Client: The target is the archaeal hydrogenase assembly protein HypC: MCLAVPGRIARIDKDLATVDYGREQRVARILEGDFRPGDYCVVQGGIVALKVRKDEAEESLRLYQQAIGE

The starting minibinder is: MSIIEFFIKIYVELFRKYSRSTIKKILRNLKRDDPEDFEAIKEILRHFIEVAKKNPEEEEEEDDDVELALEILEEILEIAEEVAEE

A model of the two together, with the target as the first chain:
Amino acid sequence: MCLAVPGRIARIDKDLATVDYGREQRVARILEGDFRPGDYCVVQGGIVALKVRKDEAEESLRLYQQAIGE
Amino acid sequence: MSIIEFFIKIYVELFRKYSRSTIKKILRNLKRDDPEDFEAIKEILRHFIEVAKKNPEEEEEEDDDVELALEILEEILEIAEEVAEE
């Protein structure tokens, strides 16, 4: 439902990032940029698109959880 | 900042960071793997663009960032519609 829900990078193996969303993990590909484990990111179409600050990610995730909890 | 504003910011930054062909590939992947998200992206873009065009309140030439963002969002929507017709 929420299209831009951020996830946390749990690990990176070359250009593949495992992104953790709490309930599930998804693998996404890094095309460019310097992402590291622990970073928060937005994944779109299987691509790690943008790095997001932790406070922004936590706020977005809270709003998303609140919306689907109804 | 609202969820919609966050979404719009993300897509404007996507367009500024990646080429048109890469953005089209991302949208193709969404249509294939997450078709509900793909349709939602199109609806959000249409709605935001439509509202912004109908209510150009107090917007004068001095707010170039809003104008540029609208042009970017219109381009992304055009790409998404091209993908939908494939």

Consultant: Every structure and outcome here is a computational prediction, with no experimental check.

Client: Is it correct that F6K/L14M/N29A/L30E outperforms the starting design in the first round?

Consultant: Incorrect; it is predicted to bind far worse, with no reliable placement on the target. In the starting design, binder F6 rests against target A4, V52 and S60, and L14 against target A49. In helix 2, binder N29 hydrogen-bonds to the backbone of target G45, which L30 also covers. Putting charges at greasy contacts and removing that bond could each hurt.

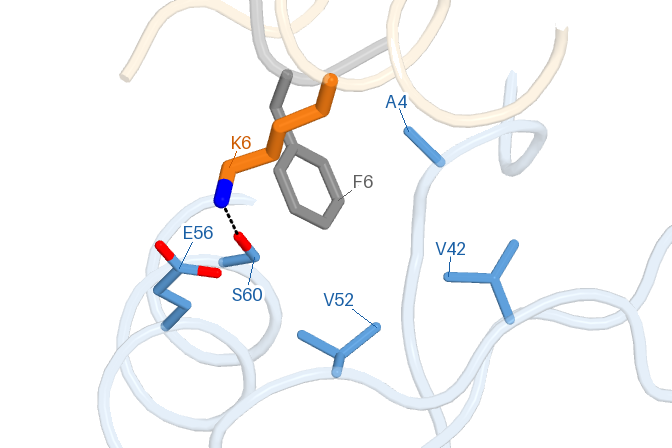
F6K near target A4, V52 and S60, with the old side chain gray, the new one orange and target residues blue. Throughout, dashed lines are the polar contacts of just the one model drawn; the text counts only contacts that most of the models share.

Client: Does F6H/L14I/Y18W/R20E enhance binding?

Consultant: Yes, predicted binding is greatly enhanced. Binder H6 trades target A4 and V52 for L63 and hydrogen-bonds to target S60, which phenylalanine's ring cannot do. I14 still meets target A49. W18, in a loop, preserves tyrosine's contacts with target L31, E32 and A49, including a hydrogen bond to the A49 backbone. Position 20 stays off the interface, and binder K9 loses its salt bridge to target E56. No edit can be credited alone, but together they become the running best.

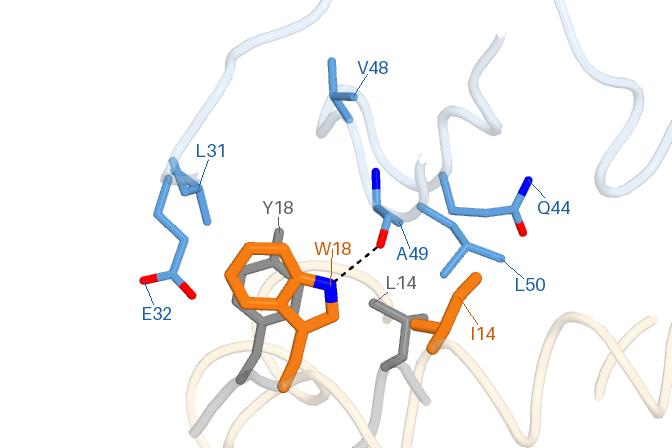
Y18W and L14I beside target L31, E32, A49 and L50.

Client: Would you label H6T/W18I/A40Y a gain, a loss or neutral?

Consultant: A large predicted loss. Binder T6 only grazes target S60, giving up the hydrogen bond and target L63, probably for lack of reach. I18 makes just faint contact with target E32 and A49, and Y40 in helix 3 finds no lasting partner. New hydrogen bonds from binder S19 and T22 to target E32 do not compensate.

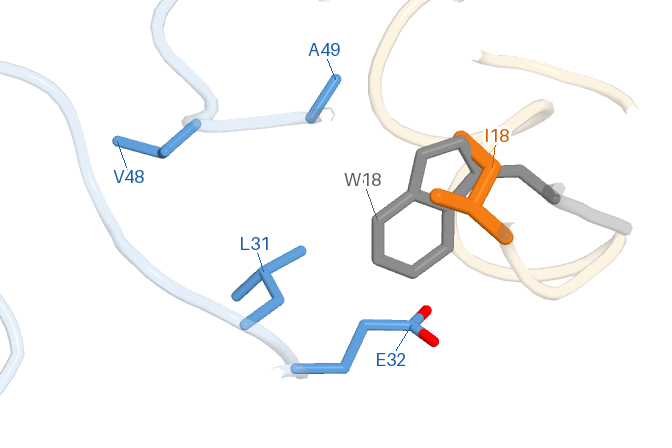
W18I near target L31, E32 and A49.

Client: Does E13R/L30A/D37S outperform the running best?

Consultant: No, it underperforms in the model. Binder R13 keeps glutamate's contact with target L50 and adds a salt bridge to target E56. But A30 scarcely reaches target G45, and S37 loses aspartate's contact with target L3. Shortening those side chains may cost more than the bridge supplies.

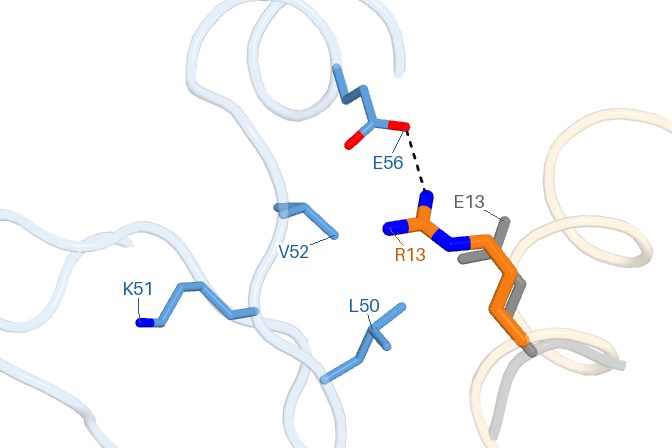
E13R with target L50 and E56.

Client: Is binding enhanced by E13D/K17R/L30Y/D37A?

Consultant: No, predicted binding is sharply diminished, and the complex is too uncertain to read. The edits disturb binder E13 on target L50, L30 on target G45 and D37 on target L3, while K17 only brushes target A49. Tyrosine may be too bulky at position 30, but the cause is not isolated.

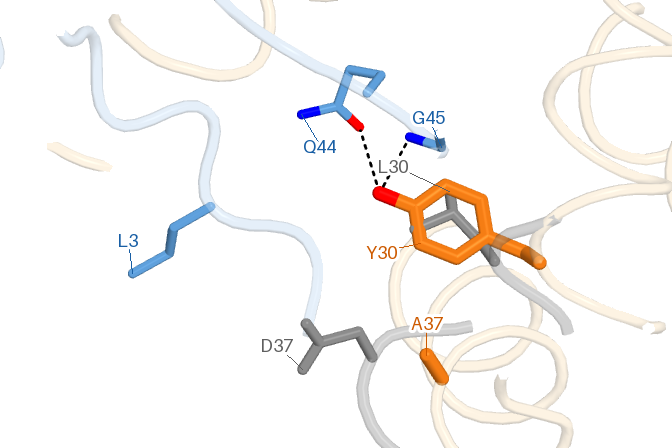
L30Y and D37A near target L3, Q44 and G45.

Client: Gain, loss or neutral for M1Q/K17A/L30I?

Consultant: A predicted loss. Binder positions 1 and 17 give up faint contacts with target L63 and A49, respectively. I30 still covers target G45, and binder I10 even picks up target L50. These contacts do not clearly explain the decline.

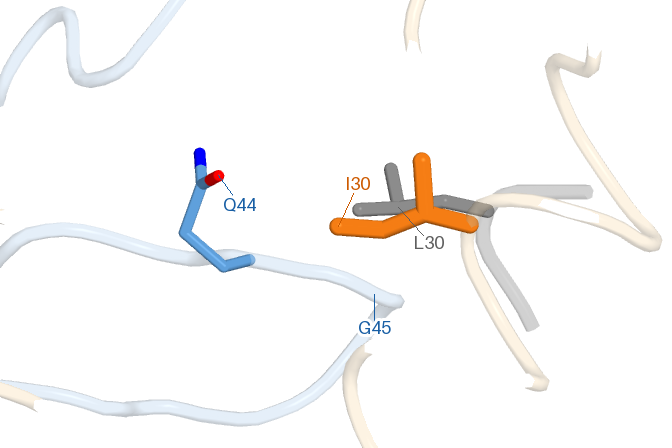
L30I beside target Q44 and G45.

Client: Is it correct that I3M/K25A/I26Y/A40N beats the running best?

Consultant: Incorrect; it is predicted to fall far behind, without a trustworthy binding position. Binder I3 normally lies against target L63, Y64 and A67, K25 against target I47, and I26 against target Q44 and I47. A40 is marginal. A large ring replacing I26 could crowd the target's strand surface, though I3M and K25A also alter established contacts.

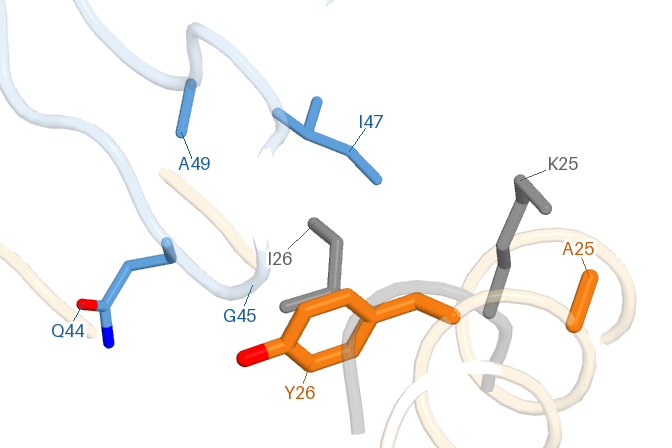
I26Y and K25A near target Q44, G45 and I47.

Client: Does M1W/K25L/N29Y/L30Q enhance binding?

Consultant: No, it is strongly diminished in the prediction, which yields no dependable complex. Binder M1 is peripheral, but K25, N29 and L30 hold helix 2 against target I47 and G45. Glycine leaves its backbone accessible to a compact amide like N29, and tyrosine probably cannot reproduce that fit.

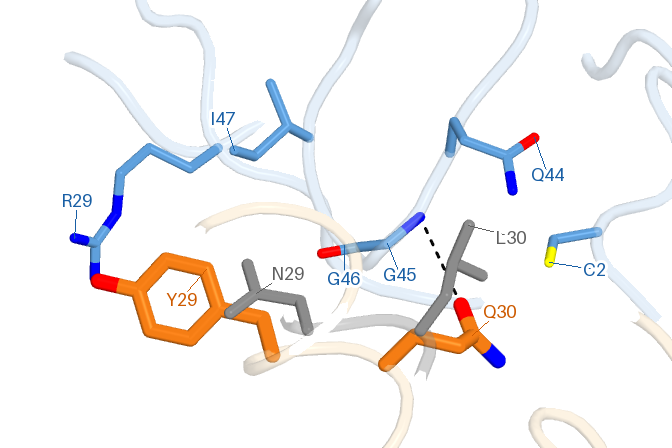
L30Q and N29Y around target Q44, G45 and I47.

Client: How would you label E13K/N29F/L30F/A40L?

Consultant: A large predicted loss, again with the binder's placement unresolved. Besides changing binder E13 at target L50 and A40 near target L3, it puts aromatic rings at both positions facing target G45. F29 has no side-chain group to hydrogen-bond with, and crowding is plausible.

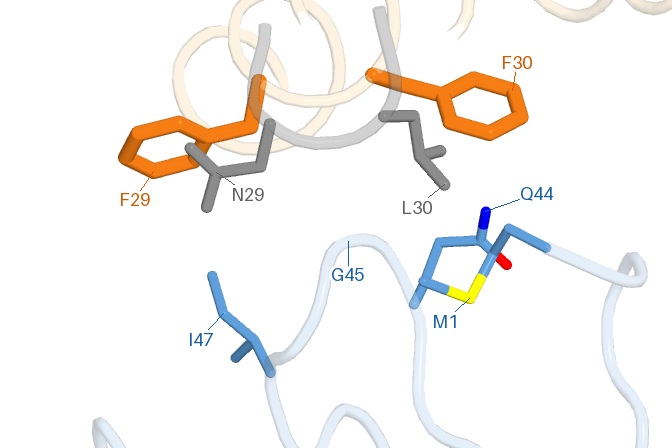
N29F and L30F near target Q44, G45 and I47.

Client: Does M1L/E13K/I44L outperform the running best?

Consultant: No, it is predicted to underperform. Binder K13 retains target L50 and forms a salt bridge with target E56. L1 has no persistent contact, and L44, like the isoleucine before it, only skims target L3. Meanwhile binder I3 loses target Y64 and A67, and D37 loses target L3, which may outweigh the bridge.

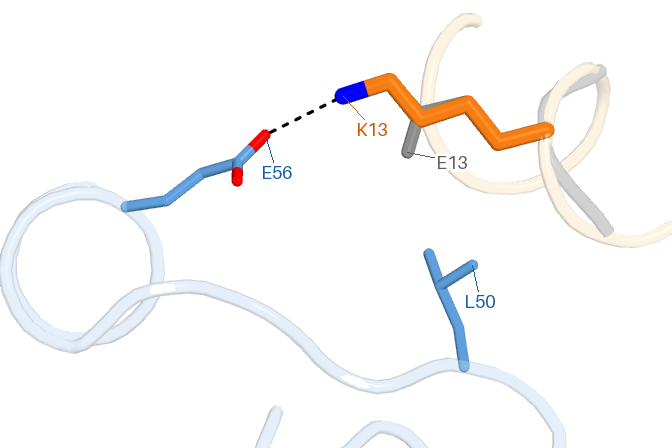
E13K with target L50 and E56.

Client: Is binding enhanced by E13R/N29V/L30I?

Consultant: No, predicted binding drops steeply, and no convincing arrangement emerges. E13R and L30I each allowed a defined complex in earlier rounds, so suspicion falls on N29V. Valine cannot replace the binder asparagine's hydrogen bond to target G45.

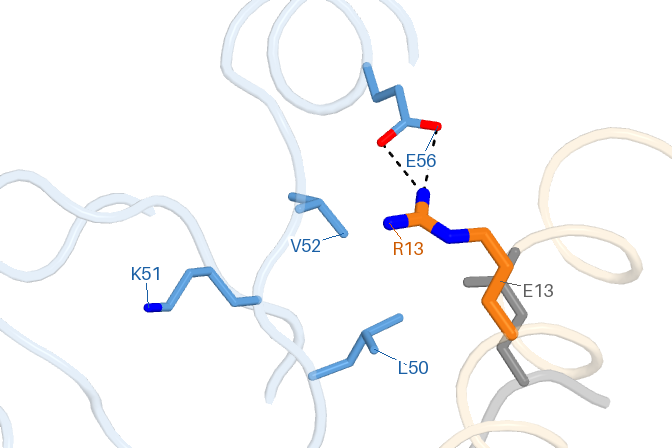
E13R near target L50, K51 and E56.

Client: Is K17F/I26M/I44L a gain, a loss or neutral?

Consultant: A large predicted loss, with no credible docking. Binder K17 and I44 have only light contacts to lose, whereas I26 sits against target Q44 and I47. Flexible methionine may fit there less well than branched isoleucine, although the new ring at 17 could also interfere.

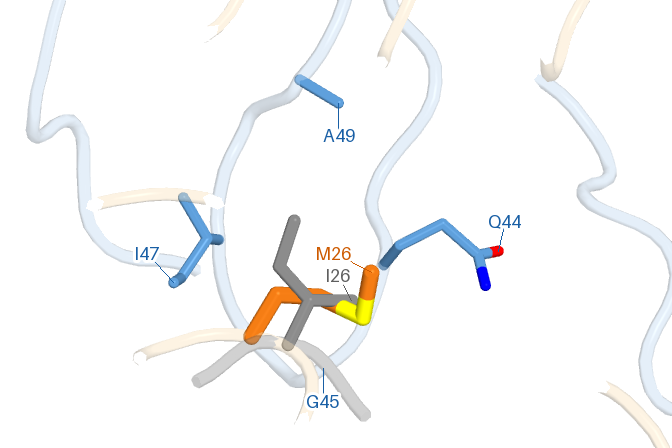
I26M beside target Q44, G45 and I47.

Client: Is it correct that E13R/K25I/A40M outperforms the running best?

Consultant: Correct; it is predicted to bind better and becomes the running best. Binder R13 stays against target L50 while pairing with target E56, a charge match glutamate cannot offer. M40 reaches target L3, which alanine hardly did, and I10 gains target L50. I25 loses lysine's contact with target I47. Unlike the earlier E13R variants, this one leaves binder N29, L30 and D37 intact, which may let the bridge pay off.

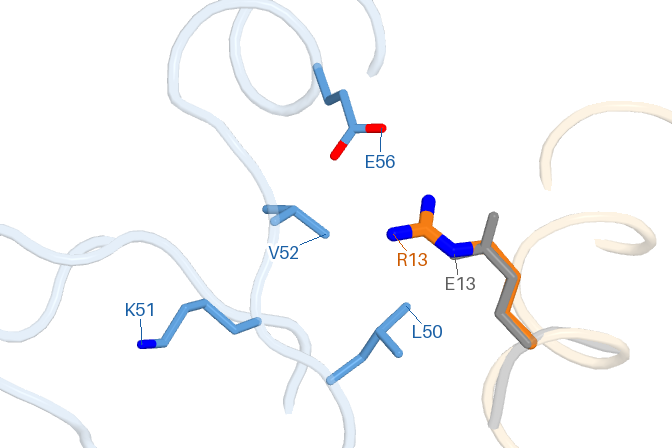
E13R alongside target L50, V52 and E56.

Client: Does F7L/K17L/M40I enhance binding?

Consultant: No, predicted binding is essentially unaltered, so the running best stays. Binder L7 keeps target L3 but loses target A4. L17 forfeits the salt bridge that K17 makes to target E32 in the running best, while I40 keeps target L3 and adds target M1. These changes may be minor or may cancel.

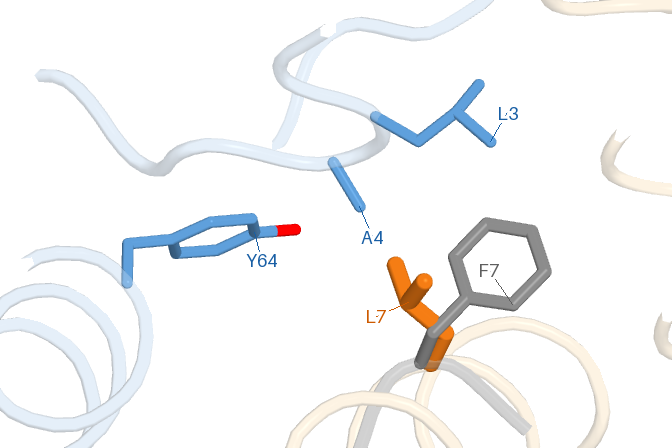
F7L near target L3, A4 and Y64.

Client: What label fits H6F/I14E/K17M?

Consultant: A large predicted loss. Binder F6 lies along target E56, E59, S60 and L63, but lacks the hydrogen bond to S60. E14 leaves target A49 for K51 and holds a charge against greasy target L50, a likely penalty. M17 loses the bridge to target E32, and binder R13, W18 and M40 also shed contacts.

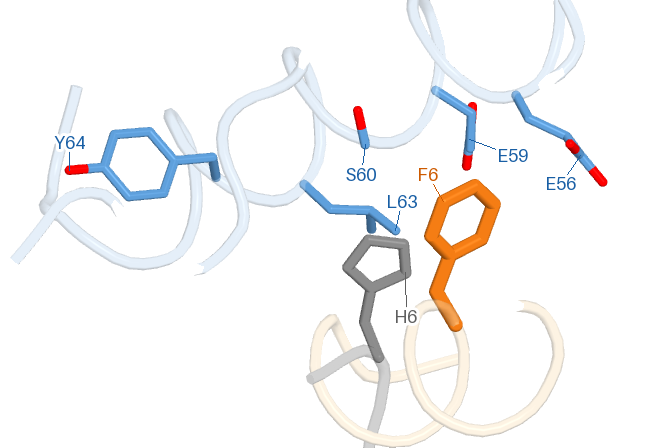
H6F beside target E56, E59, S60 and L63.

Client: Does F15Y/K17N/W18L outperform the running best?

Consultant: Yes, it is predicted to bind better, and these edits carry forward. Binder position 15 remains off the interface. N17 exchanges the bridge to target E32 for contact with target L50. L18 keeps target E32 and A49 but loses target L31 and the backbone hydrogen bond. Binder T22 now meets target L31, and S19 hydrogen-bonds to target E32. The W18I variant also gained S19 bonds yet fared badly, so leucine's closer fit, or keeping H6, may matter.

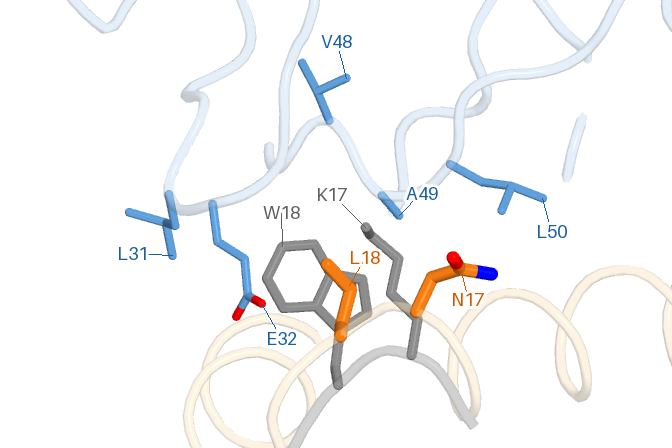
W18L and K17N near target L31, E32, A49 and L50.

Client: Which design is best overall?

Consultant: This latest one, predicted to bind far better than the start, with a confidently modelled interface: MSIIEHFIKIYVRIYRNLSESTIKIILRNLKRDDPEDFEMIKEILRHFIEVAKKNPEEEEEEDDDVELALEILEEILEIAEEVAEE

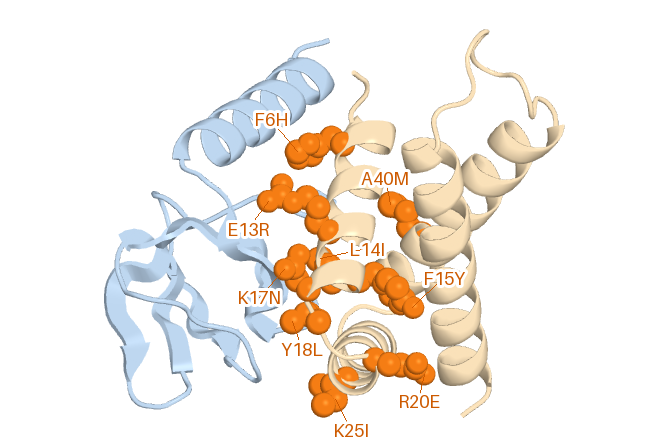
The final complex, with the target pale blue, the binder pale orange and side chains that differ from the start as orange spheres.

Client: What does this target want from a binder?

Consultant: The predictions favor a largely hydrophobic helix 1, with binder I3 against target L63 and Y64, F7 against L3, and I10 and I14 across V42, A49 and L50. Polar partners complete it: binder H6 for target S60, Y11 for Q44 and a positive R13 for E56. Further along, binder L18 meets target A49, and the hydroxyls of S19 and T22 suit target E32.

In helix 2, they favor binder I26 against target Q44 and I47, and N29 and L30 at target G45. In helix 3, binder D37, I41 and a hydrophobic residue at 40 cover target M1 and L3.

They disfavor replacing binder I26, N29 or L30, giving up H6, or putting an acid at 14. Since edits always come in groups, these preferences remain inferences, with the most consistent warning at N29 and L30.